# A nanobody against a DUF2007 domain-containing protein

The target was a DUF2007 domain-containing protein from Alphaproteobacteria.

Target sequence: MEEIIRTADPVLVSAVEALLEGEGISVFVADRHVSAIEARITAFPLRILVPEADVARARAAIVAAGWGDTLRQGAP

Starting nanobody, numbered sequentially along the chain: QVQLQESGGGLVQAGGSLRLSCAASGSNFSRRNVGWYRQAPGKEREFVAGINKKGPPLYADSVKGRFTISRDNAKNTVYLQMNSLKPEDTAVYYCAVTVTVSDDDDDDDPDYYIYWGQGTQVTVSS

The predicted pose of the binder on its target:
Amino acid sequence: MEEIIRTADPVLVSAVEALLEGEGISVFVADRHVSAIEARITAFPLRILVPEADVARARAAIVAAGWGDTLRQGAP
Amino acid sequence: QVQLQESGGGLVQAGGSLRLSCAASGSNFSRRNVGWYRQAPGKEREFVAGINKKGPPLYADSVKGRFTISRDNAKNTVYLQMNSLKPEDTAVYYCAVTVTVSDDDDDDDPDYYIYWGQGTQVTVSS
């Protein structure tokens, strides 16, 4: 599993999950928290991980959908 | 502080249409990722549709082709057009926006706040 996105934005995470699931790519979100109903979120980034074999395809799908600004380099 | 107000829910026959609105005060939607979520009784909240700050949308597979998310930055409002409604679309629909404290993307800046509306009920009968 390789990290392709690190963000504290749960809307972004939800959208990318939906995109990648529609492409048939397994998605794992590390460090997800349940407090998203409240007005405040703790400053704790969420990590989107995909199988190593799917990294290139996942990144390409995110870019093609117009959400590529959310991608981080593999080794920040 | 951001406040969100959903409207446009109601009772509709299967195959019908509704348009939900999410109006914001206290923050501008034009620079934000905005999402619609729904929660049916006894189920976890699920993502429905999102629109990023540059305008491109994304949809859950279950609604793709039937639902359209859009934004009107002049009215500070995001819409969800729901067509070809099915009984399984019955849920409370919530809009959400994430507000950052900083727009500096080269730092690991984790200060985000998510704001939810109170929700609007959509009921689809057959």
């Amino acid at each position: 599993m390789e990290e392709i996105i690190r963000t504290a934005d749960p809307v972004l995470v939800s959208a990318v999950e939906a995109l990648l699931e529609g492409e048939g790519i397994s998605v794992f979100v590390a460090d997800r928290h349940v407090s998203a109903i409240e007005a405040r979120i703790t400053a704790f980034p969420l990590r989107i991980l995909v199988p190593e074999a799917d990294v290139a395809r996942a990144r390409a799908a995110i870019v093609a959908a117009g959400w590529g600004d959310t991608l981080r380099q593999g080794a920040p | 502080q951001v406040q969100l107000q959903e409207s446009g829910g109601g009772l509709v026959q299967a195959g019908g249409s509704l348009r939900l609105s999410c109006a914001a005060s206290g923050s501008n939607f034009s620079r934000r990722n905005v999402g619609w979520y729904r929660q049916a009784p006894g189920k976890e909240r699920e993502f429905v549709a999102g629109i990023n700050k540059k305008g491109p949308p994304l949809y859950a597979d279950s609604v793709k082709g039937r639902f359209t998310i859009s934004r009107d930055n002049a009215k500070n409002t995001v819409y969800l057009q729901m067509n070809s409604l099915k009984p399984e679309d019955t849920a409370v629909y919530y809009c959400a926006v994430t507000v950052t404290v900083s727009d500096d993307d080269d730092d690991d800046d984790p200060d985000y706040y998510i704001y939810w509306g109170q929700g609007t009920q959509v009921t689809v009968s057959s």

Every structure and every effect of a sequence change described here came from computational prediction, not measurement.

## Step 1

The binder received arginine in place of Gly35, glutamate in place of Thr98 and phenylalanine in place of Tyr115. Gly35, in CDR1, grazed target Val11. In CDR3, Thr98 hydrogen-bonded to target Asp9 and lay against Pro10, while Tyr115 had no steady partner.

In this model, the edits appeared to leave the binder far worse at binding, and the starting design remained the baseline. No reliable pose emerged. Glutamate may have repelled Asp9, or arginine may have overfilled the space beside glycine.

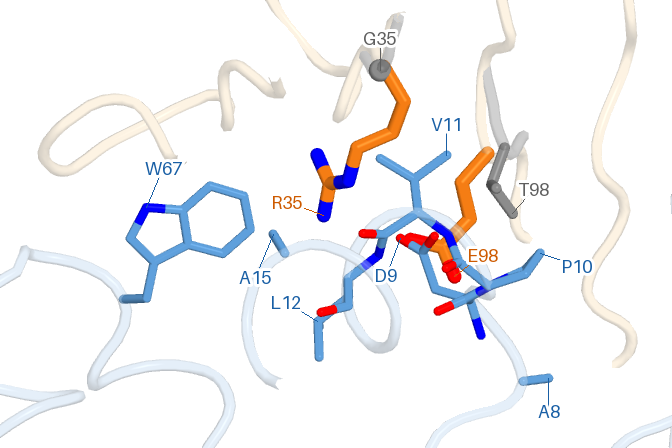
Binder Glu98 and Arg35 (orange) and the old residues (gray), laid onto the earlier pose near target Asp9, Pro10 and Val11 (blue). The close-ups each come from a single predicted structure, whose polar contacts are dashed; the text follows the consensus of the predictions, so the two can differ.

## Step 2

The binder took asparagine in place of Gly50, alanine in place of Leu58, threonine in place of Pro110 and arginine in place of Tyr115. In CDR2, Gly50 skimmed target Trp67, and Leu58 rested on Ala15, Leu19 and Trp67. The other two made no lasting contact.

The bottom line was much poorer predicted binding, so the baseline stood. The complex could not be placed with confidence. Shortening Leu58 plausibly left a hydrophobic patch uncovered.

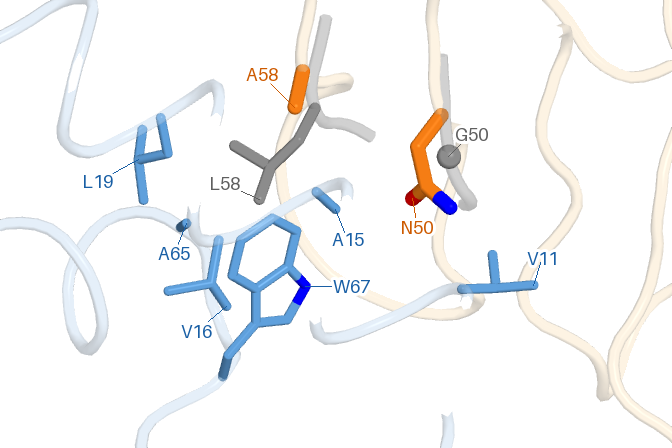
Binder Ala58 and Asn50 with target Ala15, Leu19 and Trp67.

## Step 3

The same CDR2 pair became phenylalanine in place of Gly50 and isoleucine in place of Leu58, both originally beside target Trp67.

The edits compromised predicted affinity and were dropped. Phe50 reached target Val11, Leu12, Ala15 and Trp67, and Ile58 traded Ala15 for Ala18. However, binder Asn52 lost its hydrogen bond to Gly66, and Lys54 its salt bridge to Asp69. The ring may have gained nonpolar contact by displacing the loop.

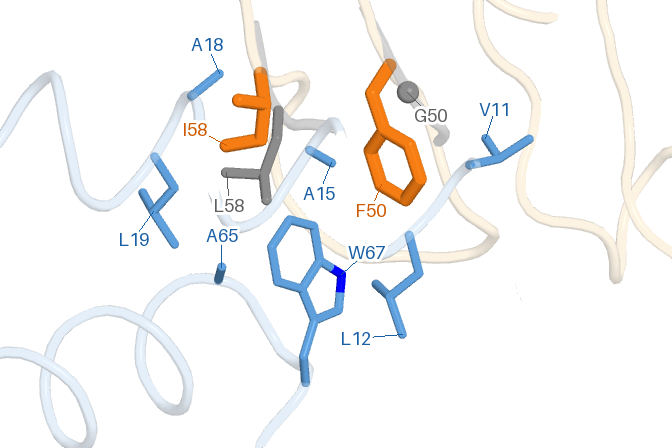
Binder Ile58 and Phe50 with target Val11, Ala15, Leu19 and Trp67.

## Step 4

This step put leucine in place of Asn52, methionine in place of Lys54 and tryptophan in place of Tyr113. Binder Asn52 had bonded to the target's Gly66 backbone, Lys54 had paired with Asp69, and Tyr113 had leaned on Arg40.

The modelled binder appeared worse at binding, and the baseline was kept. Leu52 met target Ala15 and Trp67, Met54 made a backbone hydrogen bond to Trp67, and Trp113 added Ala39. These gains apparently could not repay the loss of the original polar links, including binder Pro56's backbone bond to Trp67.

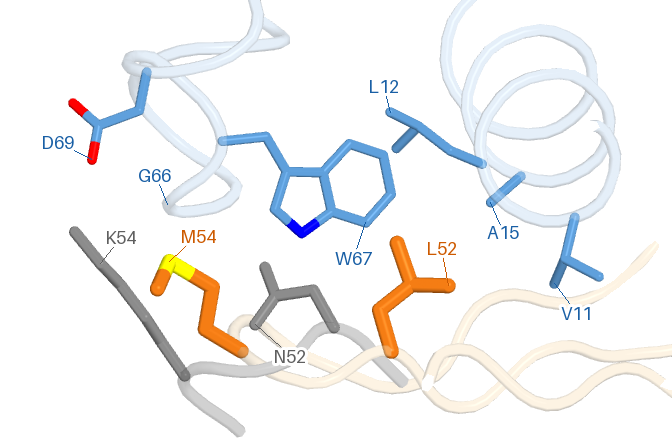
Binder Leu52 and Met54 with target Gly66, Trp67 and Asp69.

## Step 5

The edits were alanine in place of Pro57, isoleucine in place of Leu58 and alanine in place of Pro110. Binder Pro57 brushed target Trp67, Leu58 covered the Ala15, Leu19 and Trp67 patch, and Pro110 had no regular partner.

The net result was improved predicted binding, and this design became the baseline. Ile58 kept the patch and added target Ala65, which Ala57 also skirted; Ala110 stayed unengaged. Branched isoleucine may have fitted better, although step 3 showed that it was no guarantee, and removing the prolines could also have mattered.

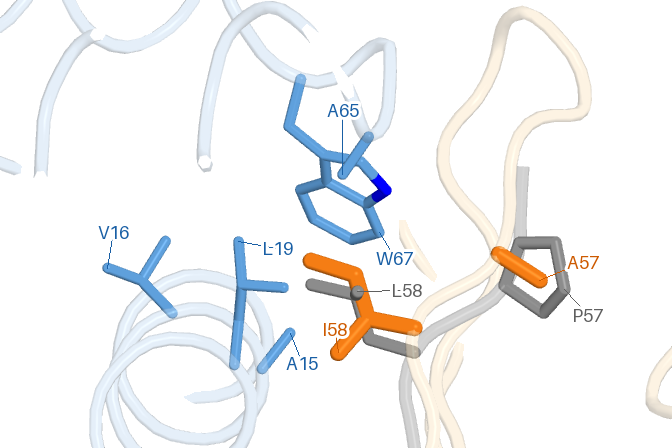
Binder Ile58 and Ala57 with target Ala15, Leu19, Ala65 and Trp67.

## Step 6

Next came methionine in place of Ile58, the binder's contact with that patch, and glutamine in place of Tyr113, which now lay along target Ala39 and Arg40.

The pair weakened predicted affinity and was discarded. Met58 lost target Ala65, and Gln113 lost Ala39. The hydrogen bonds from binder Asn52 and Pro56 disappeared, as did a salt bridge between binder Asp111 and target Arg40. The more flexible side chains perhaps braced the loops less well.

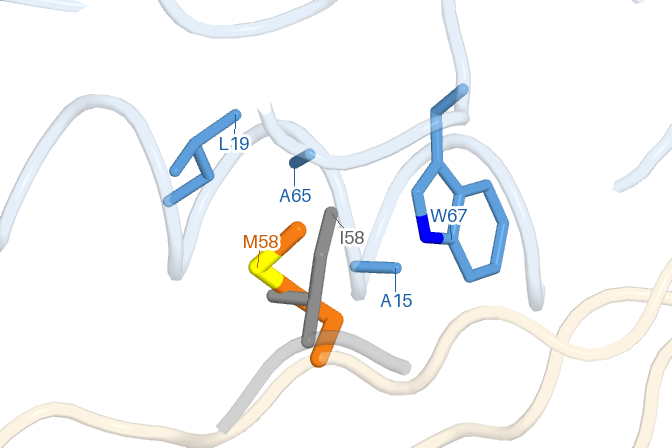
Binder Met58 with target Ala15, Leu19, Ala65 and Trp67.

## Step 7

The binder received glutamine in place of Asn52, asparagine in place of Asp111, phenylalanine in place of Tyr112 and tryptophan in place of Tyr113. Asn52 had bonded to target Gly66, Asp111 and Tyr113 had engaged Arg40, and Tyr112 had touched Ala8 and Ile41.

In the model, binding appeared worse, leaving the baseline unchanged. Gln52 missed Gly66, and neutral Asn111 gave up the salt bridge. Phe112 shifted its backbone bond from target Ile41 to Thr42, while Trp113 met Arg40 and Ile41. Glutamine may have been too long to reproduce asparagine's bond.

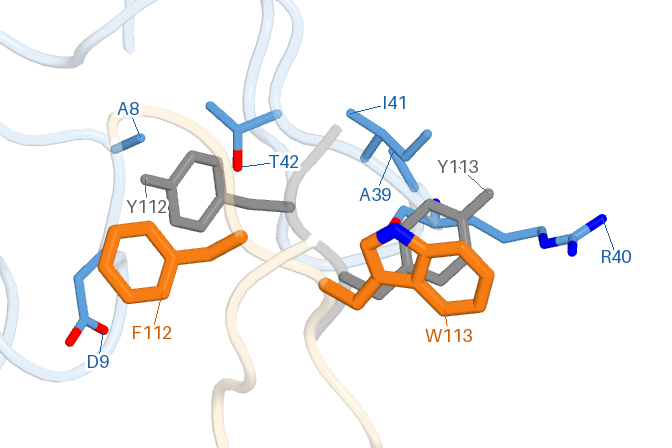
Binder Phe112 and Trp113 with target Ala8, Asp9, Arg40, Ile41 and Thr42.

## Step 8

CDR3 took serine in place of Thr98, glutamate in place of Asp111 and tryptophan in place of Ile114. The old residues had respectively bonded to target Asp9, paired with Arg40, and touched Pro10 and Ile41.

On balance, predicted binding was essentially unaffected, and the baseline stayed. The Asp9 bond and the salt bridge both vanished. Trp114 covered target Pro10 and Ala39, and binder Asn33 gained Val11, which may have compensated.

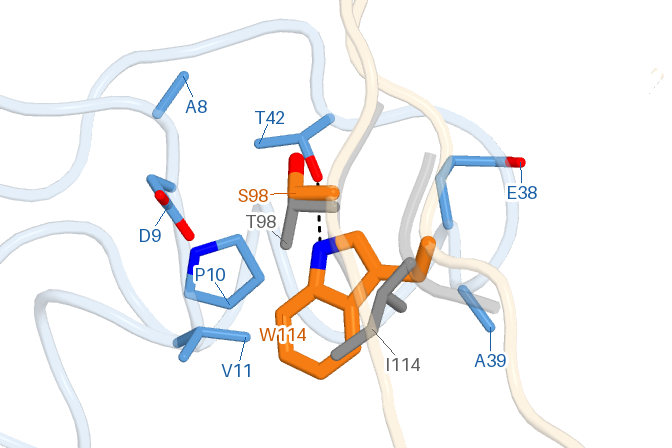
Binder Trp114 and Ser98 with target Asp9, Pro10 and Ala39.

## Step 9

This step introduced tryptophan in place of Asn52, tryptophan in place of Ile58 and methionine in place of Tyr113. The first two binder positions flanked target Trp67, and the third adjoined Ala39 and Arg40.

The edits severely compromised predicted affinity and were not kept. The model found no dependable arrangement. Two indole rings probably exceeded the room around Trp67.

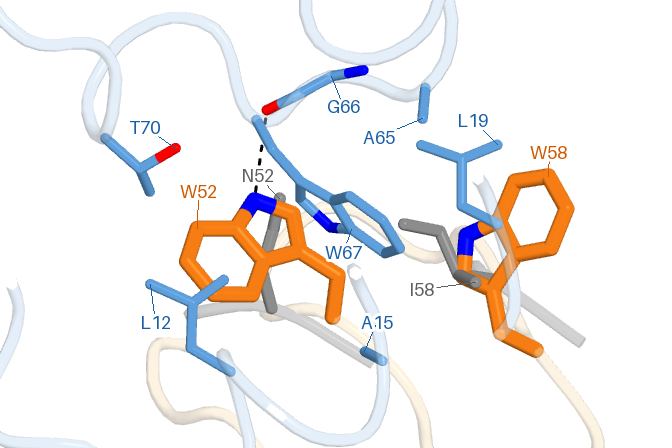
Binder Trp58 and Trp52 with target Leu19, Gly66 and Trp67.

## Step 10

CDR1 received isoleucine in place of Arg31 and methionine in place of Val34; CDR3 received glutamate in place of Asp107 and alanine in place of Asp108. Only Val34 had even slight contact, with target Val11.

The binder appeared better at binding in this model and became the new baseline. The edited positions were no more engaged than before, but binder Asn33 now nestled against target Asp9 and Val11. The benefit may have come indirectly through loop shape; the contacts did not single out an edit.

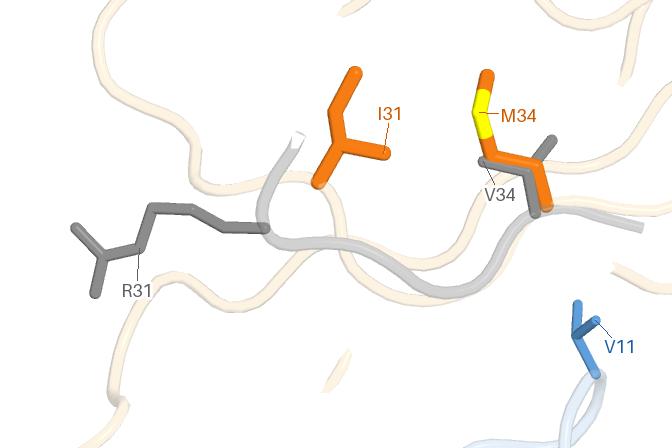
Binder Met34 and Ile31 with target Val11.

## Step 11

The edits were serine in place of Thr98, which bonded to target Asp9, and glutamine in place of Ile114, which touched Pro10 and Ile41 and shared a backbone bond with Ala39.

The upshot was far poorer predicted binding, and the baseline held. Ser98 retained its bond, but Gln114 kept only Pro10, and binder Tyr112 lost its backbone bond to Ile41. CDR3 may have loosened from the target's loop, though this hardly explained so large a drop.

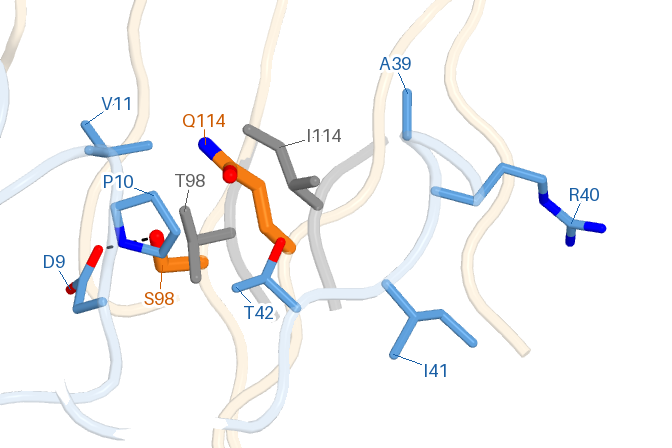
Binder Gln114 and Ser98 with target Asp9, Pro10, Ala39 and Ile41.

## Step 12

CDR3 took lysine in place of Thr100, which had no steady contact, and lysine in place of Asp111, by now only marginally touching target Arg40.

The edits boosted predicted affinity and were carried forward as the baseline. Neither lysine engaged the target firmly. Instead, binder Arg32 formed a salt bridge with target Asp9 and binder Glu107 hydrogen-bonded to Thr7, while Tyr112's backbone bond to Ile41 lapsed. Positive charge may have repositioned this very acidic binder loop.

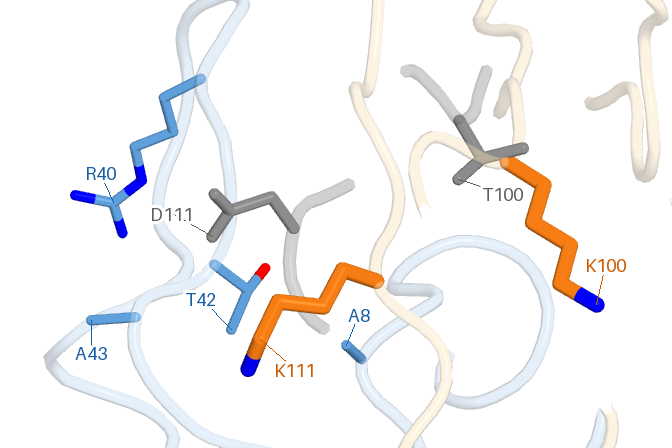
Binder Lys111 and Lys100 with target Ala8, Arg40 and Thr42.

## Step 13

The binder received serine in place of Arg32, glycine in place of Pro56 and glutamine in place of Ile114. Arg32 had paired with target Asp9, Pro56 had met Gly66 and Trp67, and Ile114 had touched Pro10 and bonded to the Arg40 backbone.

The modelled binder appeared no better or worse, so the baseline remained. The salt bridge went, but Gly56 and Gln114 preserved the backbone bonds, which need no particular side chain. New contacts, including binder Glu107 with target Leu12, may have offset the loss. Glutamine at 114 was thus tolerated here, unlike the combination in step 11.

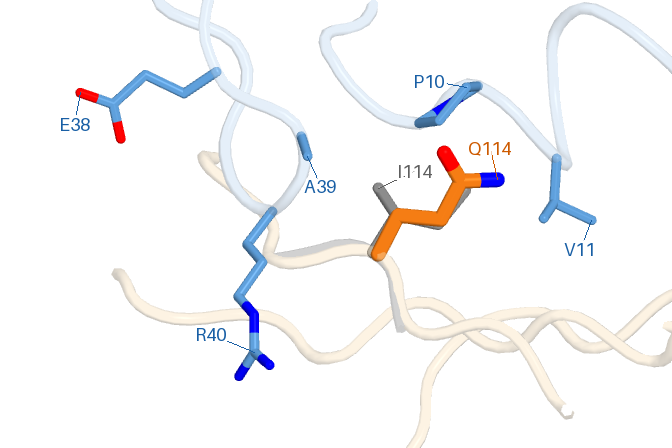
Binder Gln114 with target Pro10, Ala39 and Arg40.

## Step 14

This step placed serine in place of Gly35, leucine in place of Tyr59 and glutamate in place of Tyr112. Binder Gly35 and Tyr59 grazed target Val11 and Ala18 respectively, while Tyr112 lay over Ala8 and Asp9.

The bottom line was much poorer predicted binding, with the baseline retained. No trustworthy pose remained. An acid facing Asp9 was a plausible cause, as was crowding at position 35.

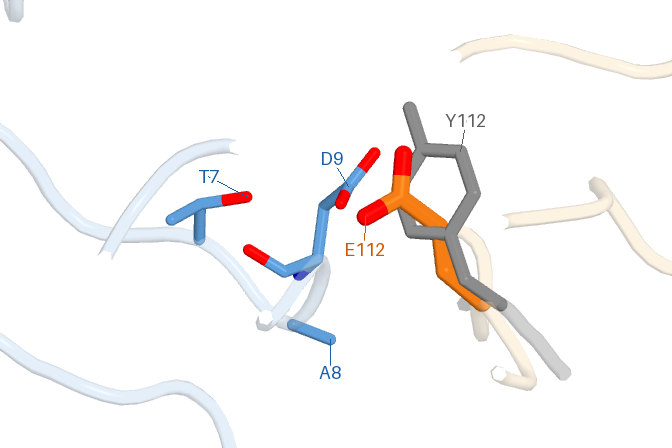
Binder Glu112, laid onto the earlier pose, with target Thr7, Ala8 and Asp9.

## Step 15

The edits were glutamate in place of Ile58, on the target's hydrophobic patch, and arginine in place of Glu107, which bonded to target Thr7.

They sharply reduced predicted affinity and were set aside. Glu58 still lay against target Ala15, Leu19 and Trp67, where a carboxylate probably paid heavily for shedding water. Arg107 lost Thr7, and the links from binder Arg32 to Asp9 and from Pro56 to Trp67 also broke.

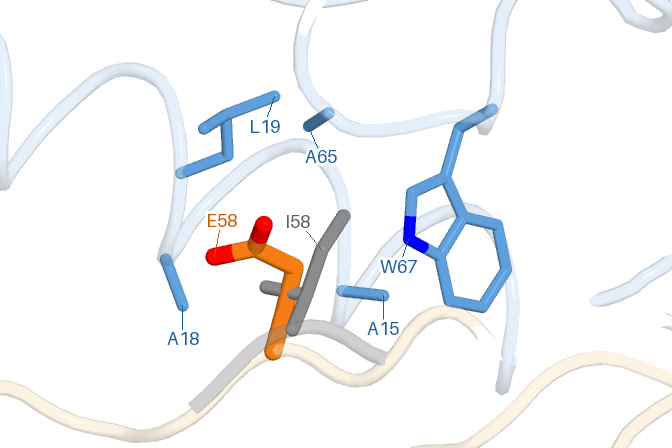
Binder Glu58 with target Ala15, Leu19, Ala65 and Trp67.

## Step 16

CDR2 took aspartate in place of Asn52, the partner of the target's Gly66 backbone, and phenylalanine in place of Tyr59, at the fringe of target Ala18.

In this model the binder appeared worse at binding, and the baseline stood. Phe59 behaved like tyrosine, whereas Asp52 stayed against Trp67 without the Gly66 bond. Aspartate matches asparagine in size but cannot donate a side-chain hydrogen bond to a backbone carbonyl, a likely reason for the loss.

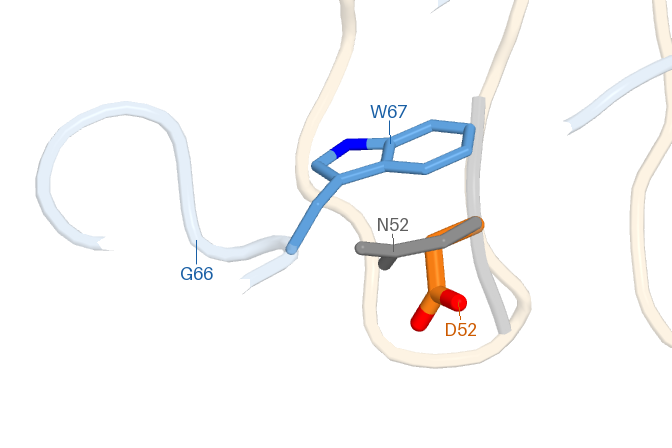
Binder Asp52 with target Gly66 and Trp67.

## Step 17

The binder received glutamate in place of Gly35, tyrosine in place of Ile51, serine in place of Thr98 and aspartate in place of Tyr112. The first two had skimmed target Val11 and Trp67 respectively, and the others had both engaged Asp9.

The overall result was far poorer predicted binding, so nothing was adopted. The pose became uncertain. As in step 14, a side chain at 35 came together with an acid at 112, and their effects could not be separated.

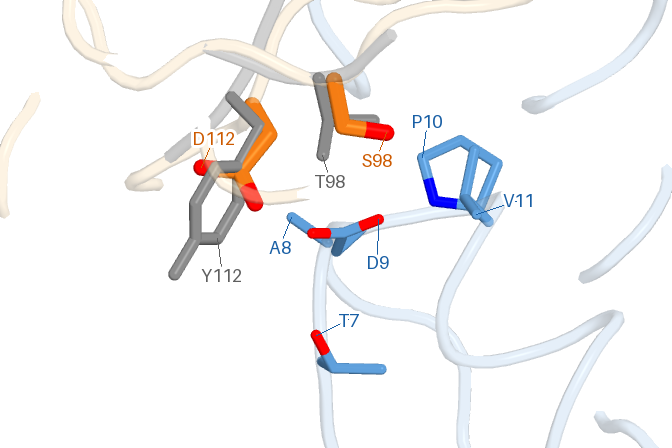
Binder Asp112 and Ser98, laid onto the earlier pose, with target Ala8, Asp9 and Val11.

## Step 18

The edits were aspartate in place of Asn52, leucine in place of Glu107, serine in place of Tyr112 and asparagine in place of Ile114. These binder residues had respectively engaged target Gly66, Thr7, Ala8 with Asp9, and Pro10 with Arg40.

The set greatly compromised predicted affinity, and the baseline was kept. No convincing complex formed in the model, probably because several supports were removed at once.

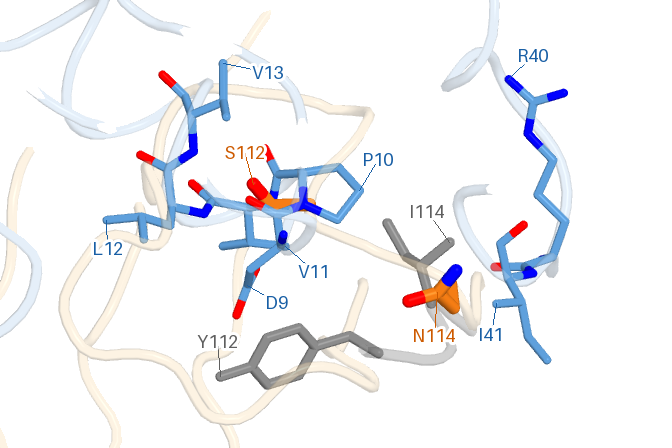
Binder Asn114 and Ser112, laid onto the earlier pose, with target Asp9, Pro10 and Arg40.

## What the predictions favored

The best design was that of step 12, which included the edits of steps 5 and 10. It was predicted to bind far better than the start, with a confidently modelled interface.

Final sequence: QVQLQESGGGLVQAGGSLRLSCAASGSNFSIRNMGWYRQAPGKEREFVAGINKKGPAIYADSVKGRFTISRDNAKNTVYLQMNSLKPEDTAVYYCAVTVKVSDDDDEADAKYYIYWGQGTQVTVSS

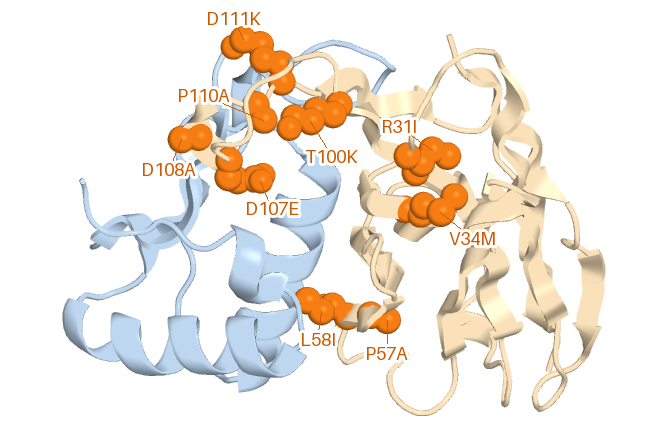
The final complex, with the target pale blue, the binder pale orange and the changed side chains as orange spheres.

On the target's patch of Ala15, Leu19, Ala65 and Trp67, the predictions favored a medium aliphatic side chain at binder position 58, with isoleucine in the best design. Beside it they favored asparagine at 52 to bond with target Gly66, and retained Lys54 opposite Asp69. Binder framework residues Tyr37 and Phe47, never edited, met the helix around target Ser14.

Target Asp9 drew positive or hydrogen-bonding partners from binder Arg32, Asn33 and Thr98, although Arg32 and Thr98 could each be replaced in some combinations. Binder Tyr112 and Tyr113 supplied aromatic surface near target Ala8 and Ile41, Glu107 bonded to Thr7, and Ala108 and Ile114 made backbone bonds to Arg6 and Arg40. Edits with little direct contact also accompanied gains, including lysines at 100 and 111.

With the caution that edits always came in groups, the predictions argued against acids facing Asp9, charged, tiny or very bulky residues at 58, small polar residues at 112, replacing Asn52, and adding side chains at binder Gly35 or Gly50.